Q: What chemical problem does this site on amicyanin pose for a binder?

A: The site is made mostly of loops, where methionine, isoleucine, phenylalanine and proline lie beside a histidine and a lysine. A small helical binder has to cover those greasy side chains while accommodating their polar neighbours. Every structure and outcome here is computed by a model, and none has been confirmed by experiment.

Q: These are the two chains.

Target: MAMGSLMTSLQLPLLLALLWAGNGLASAADHQITITGMKFRSPPAELHFGDVIVWRNDDIFTHTATARDTSFDIDLPAKSEGRMTLSQAGAVDFYCRFHPAVTGKLDVRP

Starting binder: QEREYFRQLISGLSPEAREIIERKYETSPPMAQLRRLMREAIAKGGEESEELRKLKETMKDYISYLLEEFGLDETEELDARFEALQ

Computed backbone of the complex, before any changes:
Amino acid sequence: MAMGSLMTSLQLPLLLALLWAGNGLASAADHQITITGMKFRSPPAELHFGDVIVWRNDDIFTHTATARDTSFDIDLPAKSEGRMTLSQAGAVDFYCRFHPAVTGKLDVRP
Amino acid sequence: QEREYFRQLISGLSPEAREIIERKYETSPPMAQLRRLMREAIAKGGEESEELRKLKETMKDYISYLLEEFGLDETEELDARFEALQ
Repeated sequence: MAMGSLMTSLQLPLLLALLWAGNGLASAADHQITITGMKFRSPPAELHFGDVIVWRNDDIFTHTATARDTSFDIDLPAKSEGRMTLSQAGAVDFYCRFHPAVTGKLDVRP
Repeated sequence: QEREYFRQLISGLSPEAREIIERKYETSPPMAQLRRLMREAIAKGGEESEELRKLKETMKDYISYLLEEFGLDETEELDARFEALQ
């Protein structure tokens, strides 16, 4: 009973540490995505898990960056910025809620 | 005066595009904002001001967005007209 409980407790912390270590070891780079001329201007580089998106709204209009899968929804008043950390690998389509044809895609590598 | 620029800007578009864009000119909040700011820029710095020039480009970009939203493939004609009016 006590020996089995110790073994189980040790295995659980190790799994949690691996999950957190993986997240904490992700190299963070900042990628700016700017909204100008009613368009998202795509980032130049590959996006990786753990990187940061800096959303910058250079328009005079209010925009949002809103994921179609609902994983993020960043309000971007005119001439403002918003930051988010990429916490999911894979592709996600996004759009502006006020101007639905203003669209883009994130493609996040592991 | 902003209305005259607007009509010149959209003059090369199809009748369908012009009808849609003209309706948005009168009804959409972004157009209302642009119209107000353009009038203010003219009153402050005249028809040659840099502020007005930037607002004209913003109007063109918004119209380009509207064409895309409504599936109207006429942005090249809009851009050409915009450049001609510069």

How do they meet?

A: On the binder's third helix, Pro30 and Leu34 rest on target Phe61, Leu34 also touches target Ile60, and Gln33 hydrogen-bonds to that isoleucine's backbone. On the fourth helix, Thr58, Asp61, Tyr62 and Tyr65 spread across target Gly37, Met38, Ile60, Phe61 and the loop containing His99.

Q: The first step changes binder Glu69 to Gln, on the fourth helix. What happens?

A: It scores below the starting design. The glutamate only grazes target Ala101, yet with the neutral amide the model cannot place the binder confidently. The charge may matter, though that faint contact does not show why.

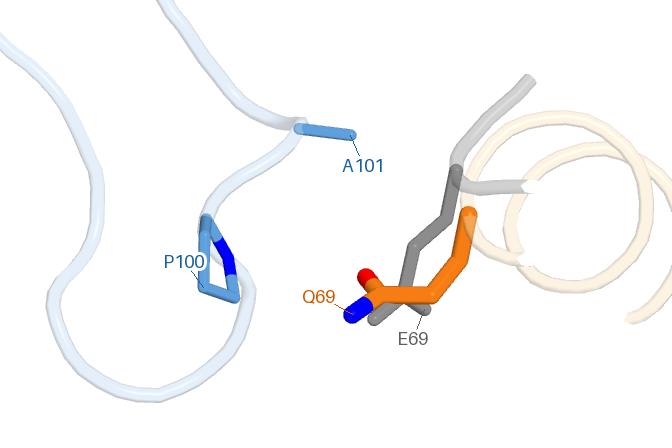
Glu69 to Gln near target Pro100 and Ala101, with the old side chain gray, the new one orange and target residues blue. Here and below, any dashes link polar atoms that lie close in one sampled model; only those that persist from model to model count as bonds in the text.

Q: What about binder Gln33 to Phe, on the third helix?

A: Predicted affinity decreases. The ring lies against target Ile60 but cannot hydrogen-bond to its backbone, and binder Leu34 loses contact with target Phe61. Added grease apparently does not repay those losses.

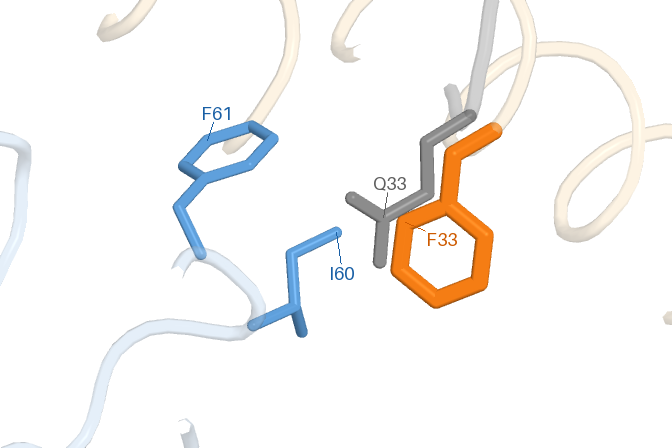
Gln33 to Phe beside target Ile60 and Phe61.

Q: And binder Glu68 to Asp, on the fourth helix?

A: It scores about level, so the starting design stays. Glutamate brushes target Lys39 and Ala101, while the shorter aspartate brushes only Ala101. There seems to be little contact to lose.

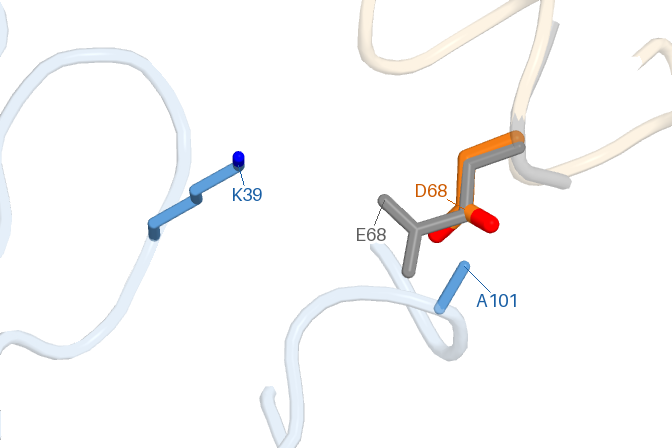
Glu68 to Asp near target Lys39 and Ala101.

Q: How does binder Thr58 to Ser fare?

A: It comes out ahead in the prediction and becomes the running best. Threonine sits against target Ile60 and Phe61, whereas serine keeps only Ile60. Dropping a methyl group may let the helix settle more comfortably, although the contacts alone do not explain the gain.

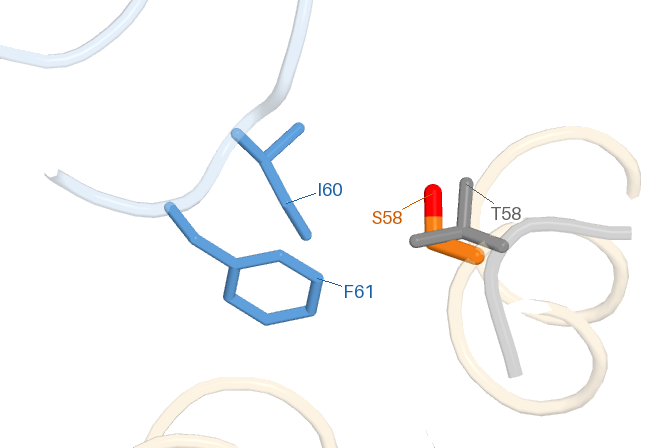
Thr58 to Ser beside target Ile60 and Phe61.

Q: With Ser58 in place, what does binder Tyr62 to Lys do?

A: Predicted affinity decreases sharply. Tyrosine lies against target Met38 and Phe61, and with lysine no reliable arrangement emerges. A flexible, charged chain is probably a poor substitute for a broad ring on this nonpolar patch.

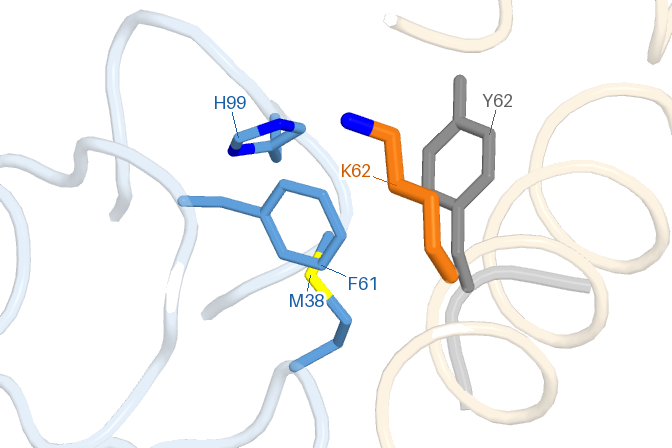
Tyr62 to Lys among target Met38, Phe61 and His99.

Q: Suppose the binder takes both Ser58 to Glu and Tyr62 to Phe?

A: The pair scores far below the running best. Glu58 still touches target Ile60 but brings its negative charge close to target Asp59. Phe62 keeps target Met38 and loses target Phe61. Either repulsion or reduced packing could be responsible, and this step cannot separate them.

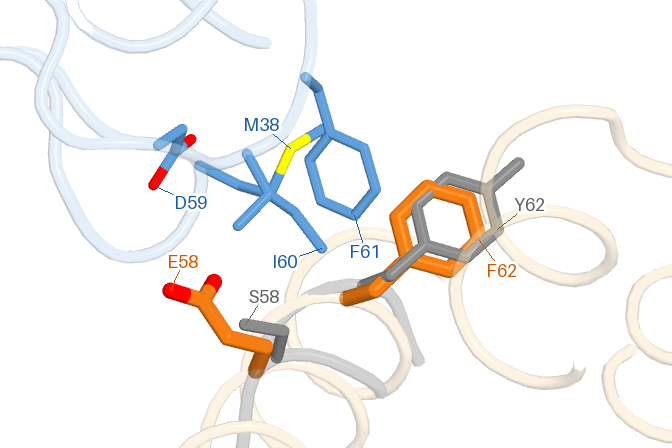
Ser58 to Glu and Tyr62 to Phe with target Met38, Asp59, Ile60 and Phe61.

Q: What of binder Gln33 to Tyr together with Tyr62 to Val?

A: This comes out far behind in the prediction. The model finds no convincing placement, so the new contacts are unknown. The variant gives up both the amide that bonds to target Ile60 and the ring against target Met38 and Phe61, and neither loss can be blamed alone.

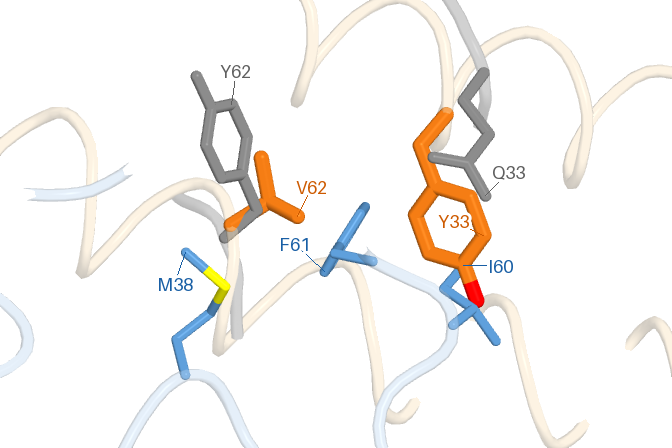
Gln33 to Tyr and Tyr62 to Val, laid onto the earlier design's pose, with target Met38, Ile60 and Phe61.

Q: And binder Leu34 to Tyr, on the third helix?

A: The decrease in predicted affinity is large. Leucine nestles against target Phe61, while the tyrosine variant has no trustworthy docked position. The longer, hydroxyl-tipped ring may not fit there.

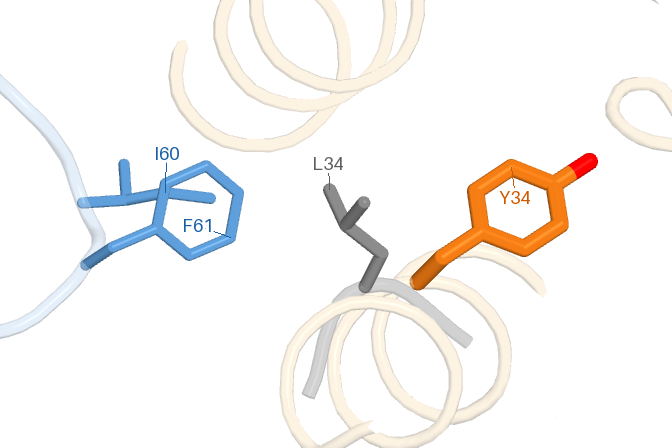
Leu34 to Tyr, laid onto the earlier design's pose, beside target Ile60 and Phe61.

Q: What happens with binder Glu69 to Arg?

A: It scores far below the running best. Both side chains merely skim target Ala101, so the contacts offer no explanation. Since removing the charge hurts and reversing it hurts badly, an acid seems preferred here.

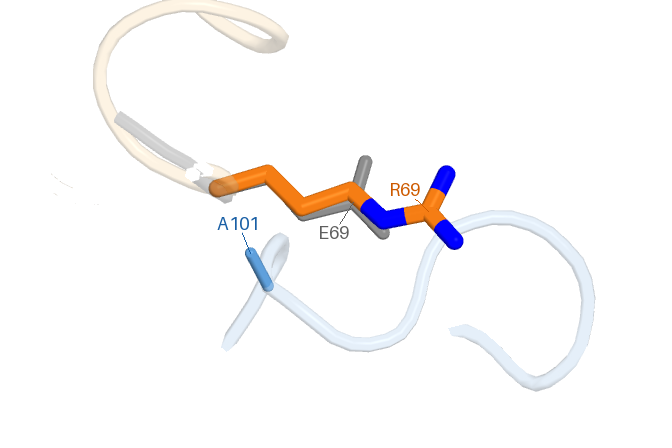
Glu69 to Arg near target Ala101.

Q: How about binder Gln33 to Glu with Leu34 to Ile?

A: Together they come out far behind in the prediction. Ile34 still meets target Phe61, but Glu33 makes no lasting contact. A carboxylate cannot donate a hydrogen bond as an amide can, which may explain the lost link to target Ile60. Isoleucine's different branching could also contribute.

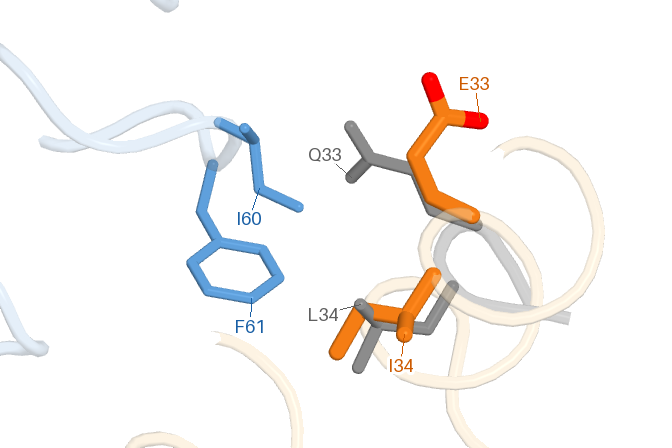
Gln33 to Glu and Leu34 to Ile beside target Ile60 and Phe61.

Q: And binder Gln33 to Asn?

A: Predicted affinity decreases. Asparagine keeps the amide but is one carbon shorter, and it only grazes target Ile60, without the hydrogen bond. Binder Leu34 also leaves target Phe61, and a new salt bridge from binder Glu68 to target Lys39 does not make up the difference. Reach appears to matter as well as chemistry.

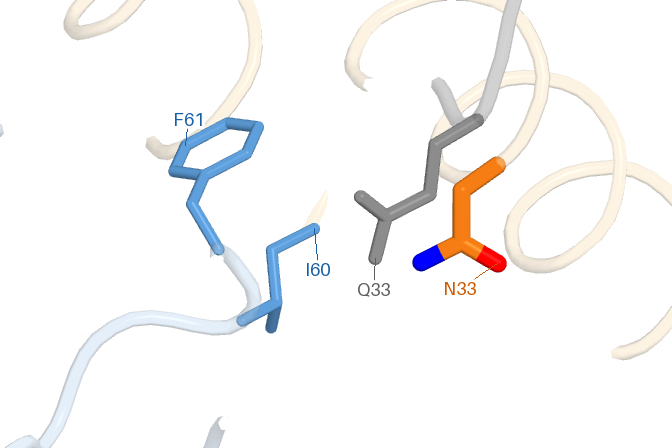
Gln33 to Asn beside target Ile60 and Phe61.

Q: What follows from binder Arg7 to Glu, on the first helix, with Tyr65 to Ser, on the fourth?

A: The pair scores above the running best, and both replacements are kept. Position 7 has no stable target contact before or after. Tyr65 spans target Met38, His99, Ala101 and Val102, while serine touches only Met38. However, binder Ser58 now reaches target Phe61, binder Asp61 reaches target Met38, and binder Tyr62 reaches target His99. Removing the ring may let the helix sit closer, but the charge change at position 7 could share the credit.

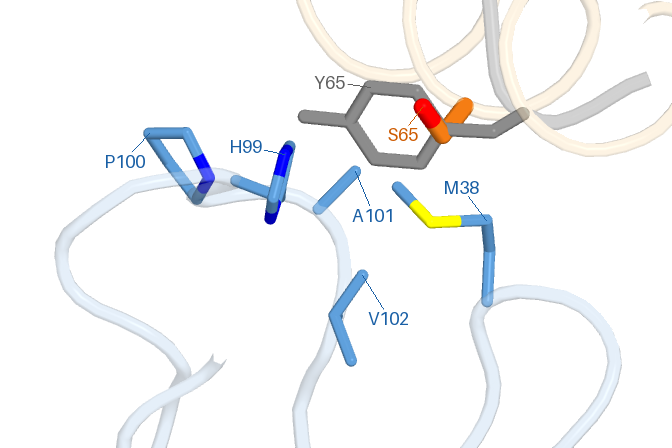
Tyr65 to Ser with target Met38, His99, Pro100, Ala101 and Val102.

Q: What does binder Ile20 to Val do, on the second helix?

A: Predicted affinity is essentially unchanged, and the replacement is not kept. Neither side chain holds a contact with the target, so trimming a carbon plausibly matters little.

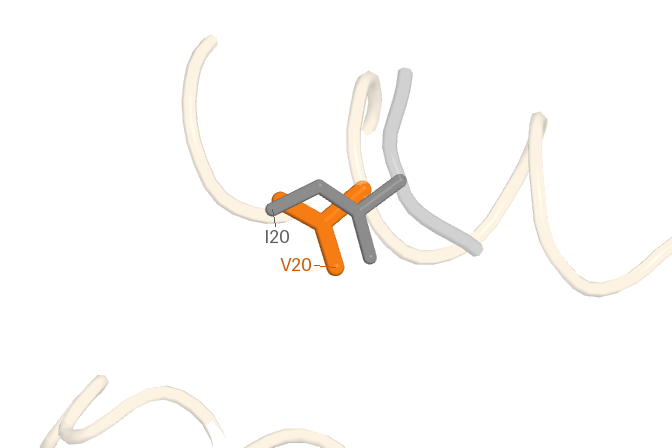
Ile20 to Val, with no target residue close enough to be drawn.

Q: And binder Pro30 to Glu, on the third helix?

A: It comes out far ahead in the prediction and becomes the running best. Like proline, glutamate rests on target Phe61, but it also hydrogen-bonds to target His99. Its carbon stem can cover the ring while its carboxylate reaches a polar partner, which probably accounts for the gain.

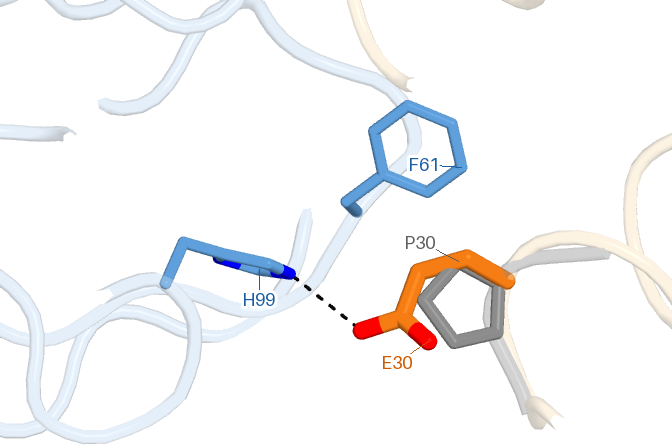
Pro30 to Glu beside target Phe61 and His99.

Q: How does binder Leu55 to Phe fare, on the fourth helix?

A: It scores about even with the running best, so leucine stays. A glancing touch on target Ile60 becomes fuller packing, with no evident benefit.

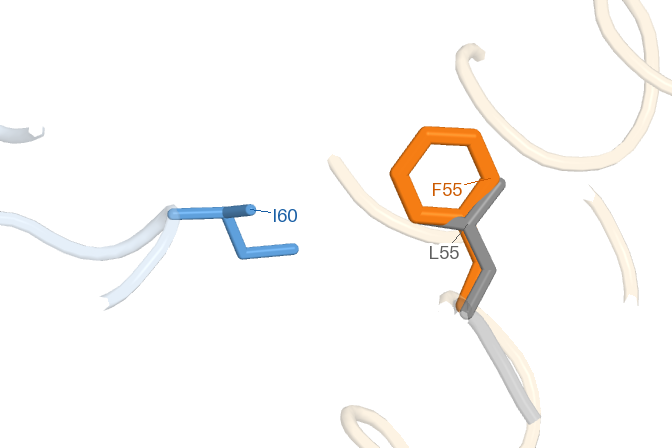
Leu55 to Phe beside target Ile60.

Q: What about binder Asp61 to Glu with Glu69 to Leu?

A: The pair scores below the running best. Glu61 keeps target Gly37, loses target Met38 and comes near the like charge of target Asp59. Binder Glu69 rests on target Pro100 by this stage, whereas leucine only brushes Pro100 and Ala101, and carries no charge. Either replacement could cause the decline.

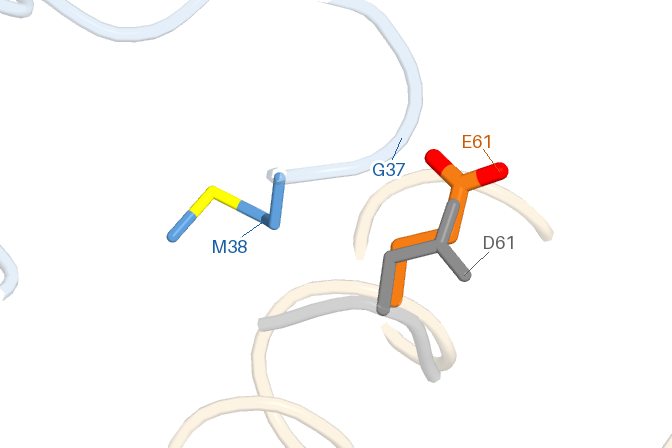
Asp61 to Glu near target Gly37 and Met38.

Q: Which design is best overall?

A: The one carrying Arg7 to Glu, Pro30 to Glu, Thr58 to Ser and Tyr65 to Ser. It scores far above the start, and its interface is predicted with confidence.

Final binder: QEREYFEQLISGLSPEAREIIERKYETSPEMAQLRRLMREAIAKGGEESEELRKLKESMKDYISSLLEEFGLDETEELDARFEALQ

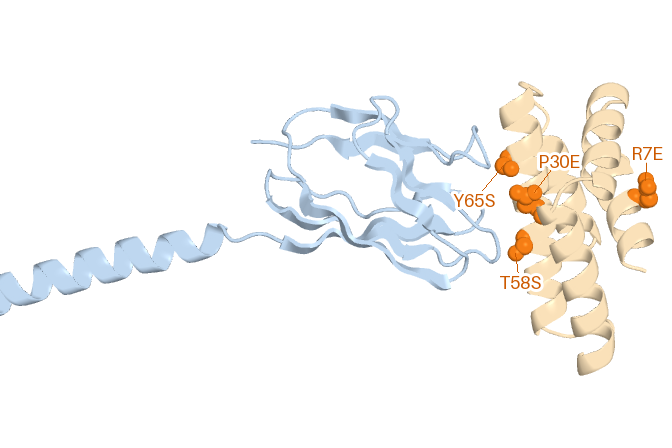
The whole final complex, with the target pale blue, the binder pale orange and side chains that differ from the start as orange spheres.

Q: So what does this target want from a binder?

A: The predictions favor nonpolar cover for target Phe61, supplied by binder Leu34, Tyr62 and the stem of Glu30, with well-placed polar groups around it. Binder position 30 does well with a glutamate that reaches target His99, and position 33 with glutamine, an amide long enough to bond to the backbone of target Ile60.

Along the binder's fourth helix, they favor serine at 58 and, less certainly, at 65, which touches target Met38. Binder Asp61 lies on target Gly37 and Met38, and binder Glu69 on target Pro100. Binder Glu68 forms a salt bridge with target Lys39, though its value is not established.

The predictions argue against replacing binder Gln33 or Tyr62, putting tyrosine at 34, or removing the negative charge at 69. Bringing acids close to target Asp59 also looks unfavorable, although that evidence comes only from paired replacements.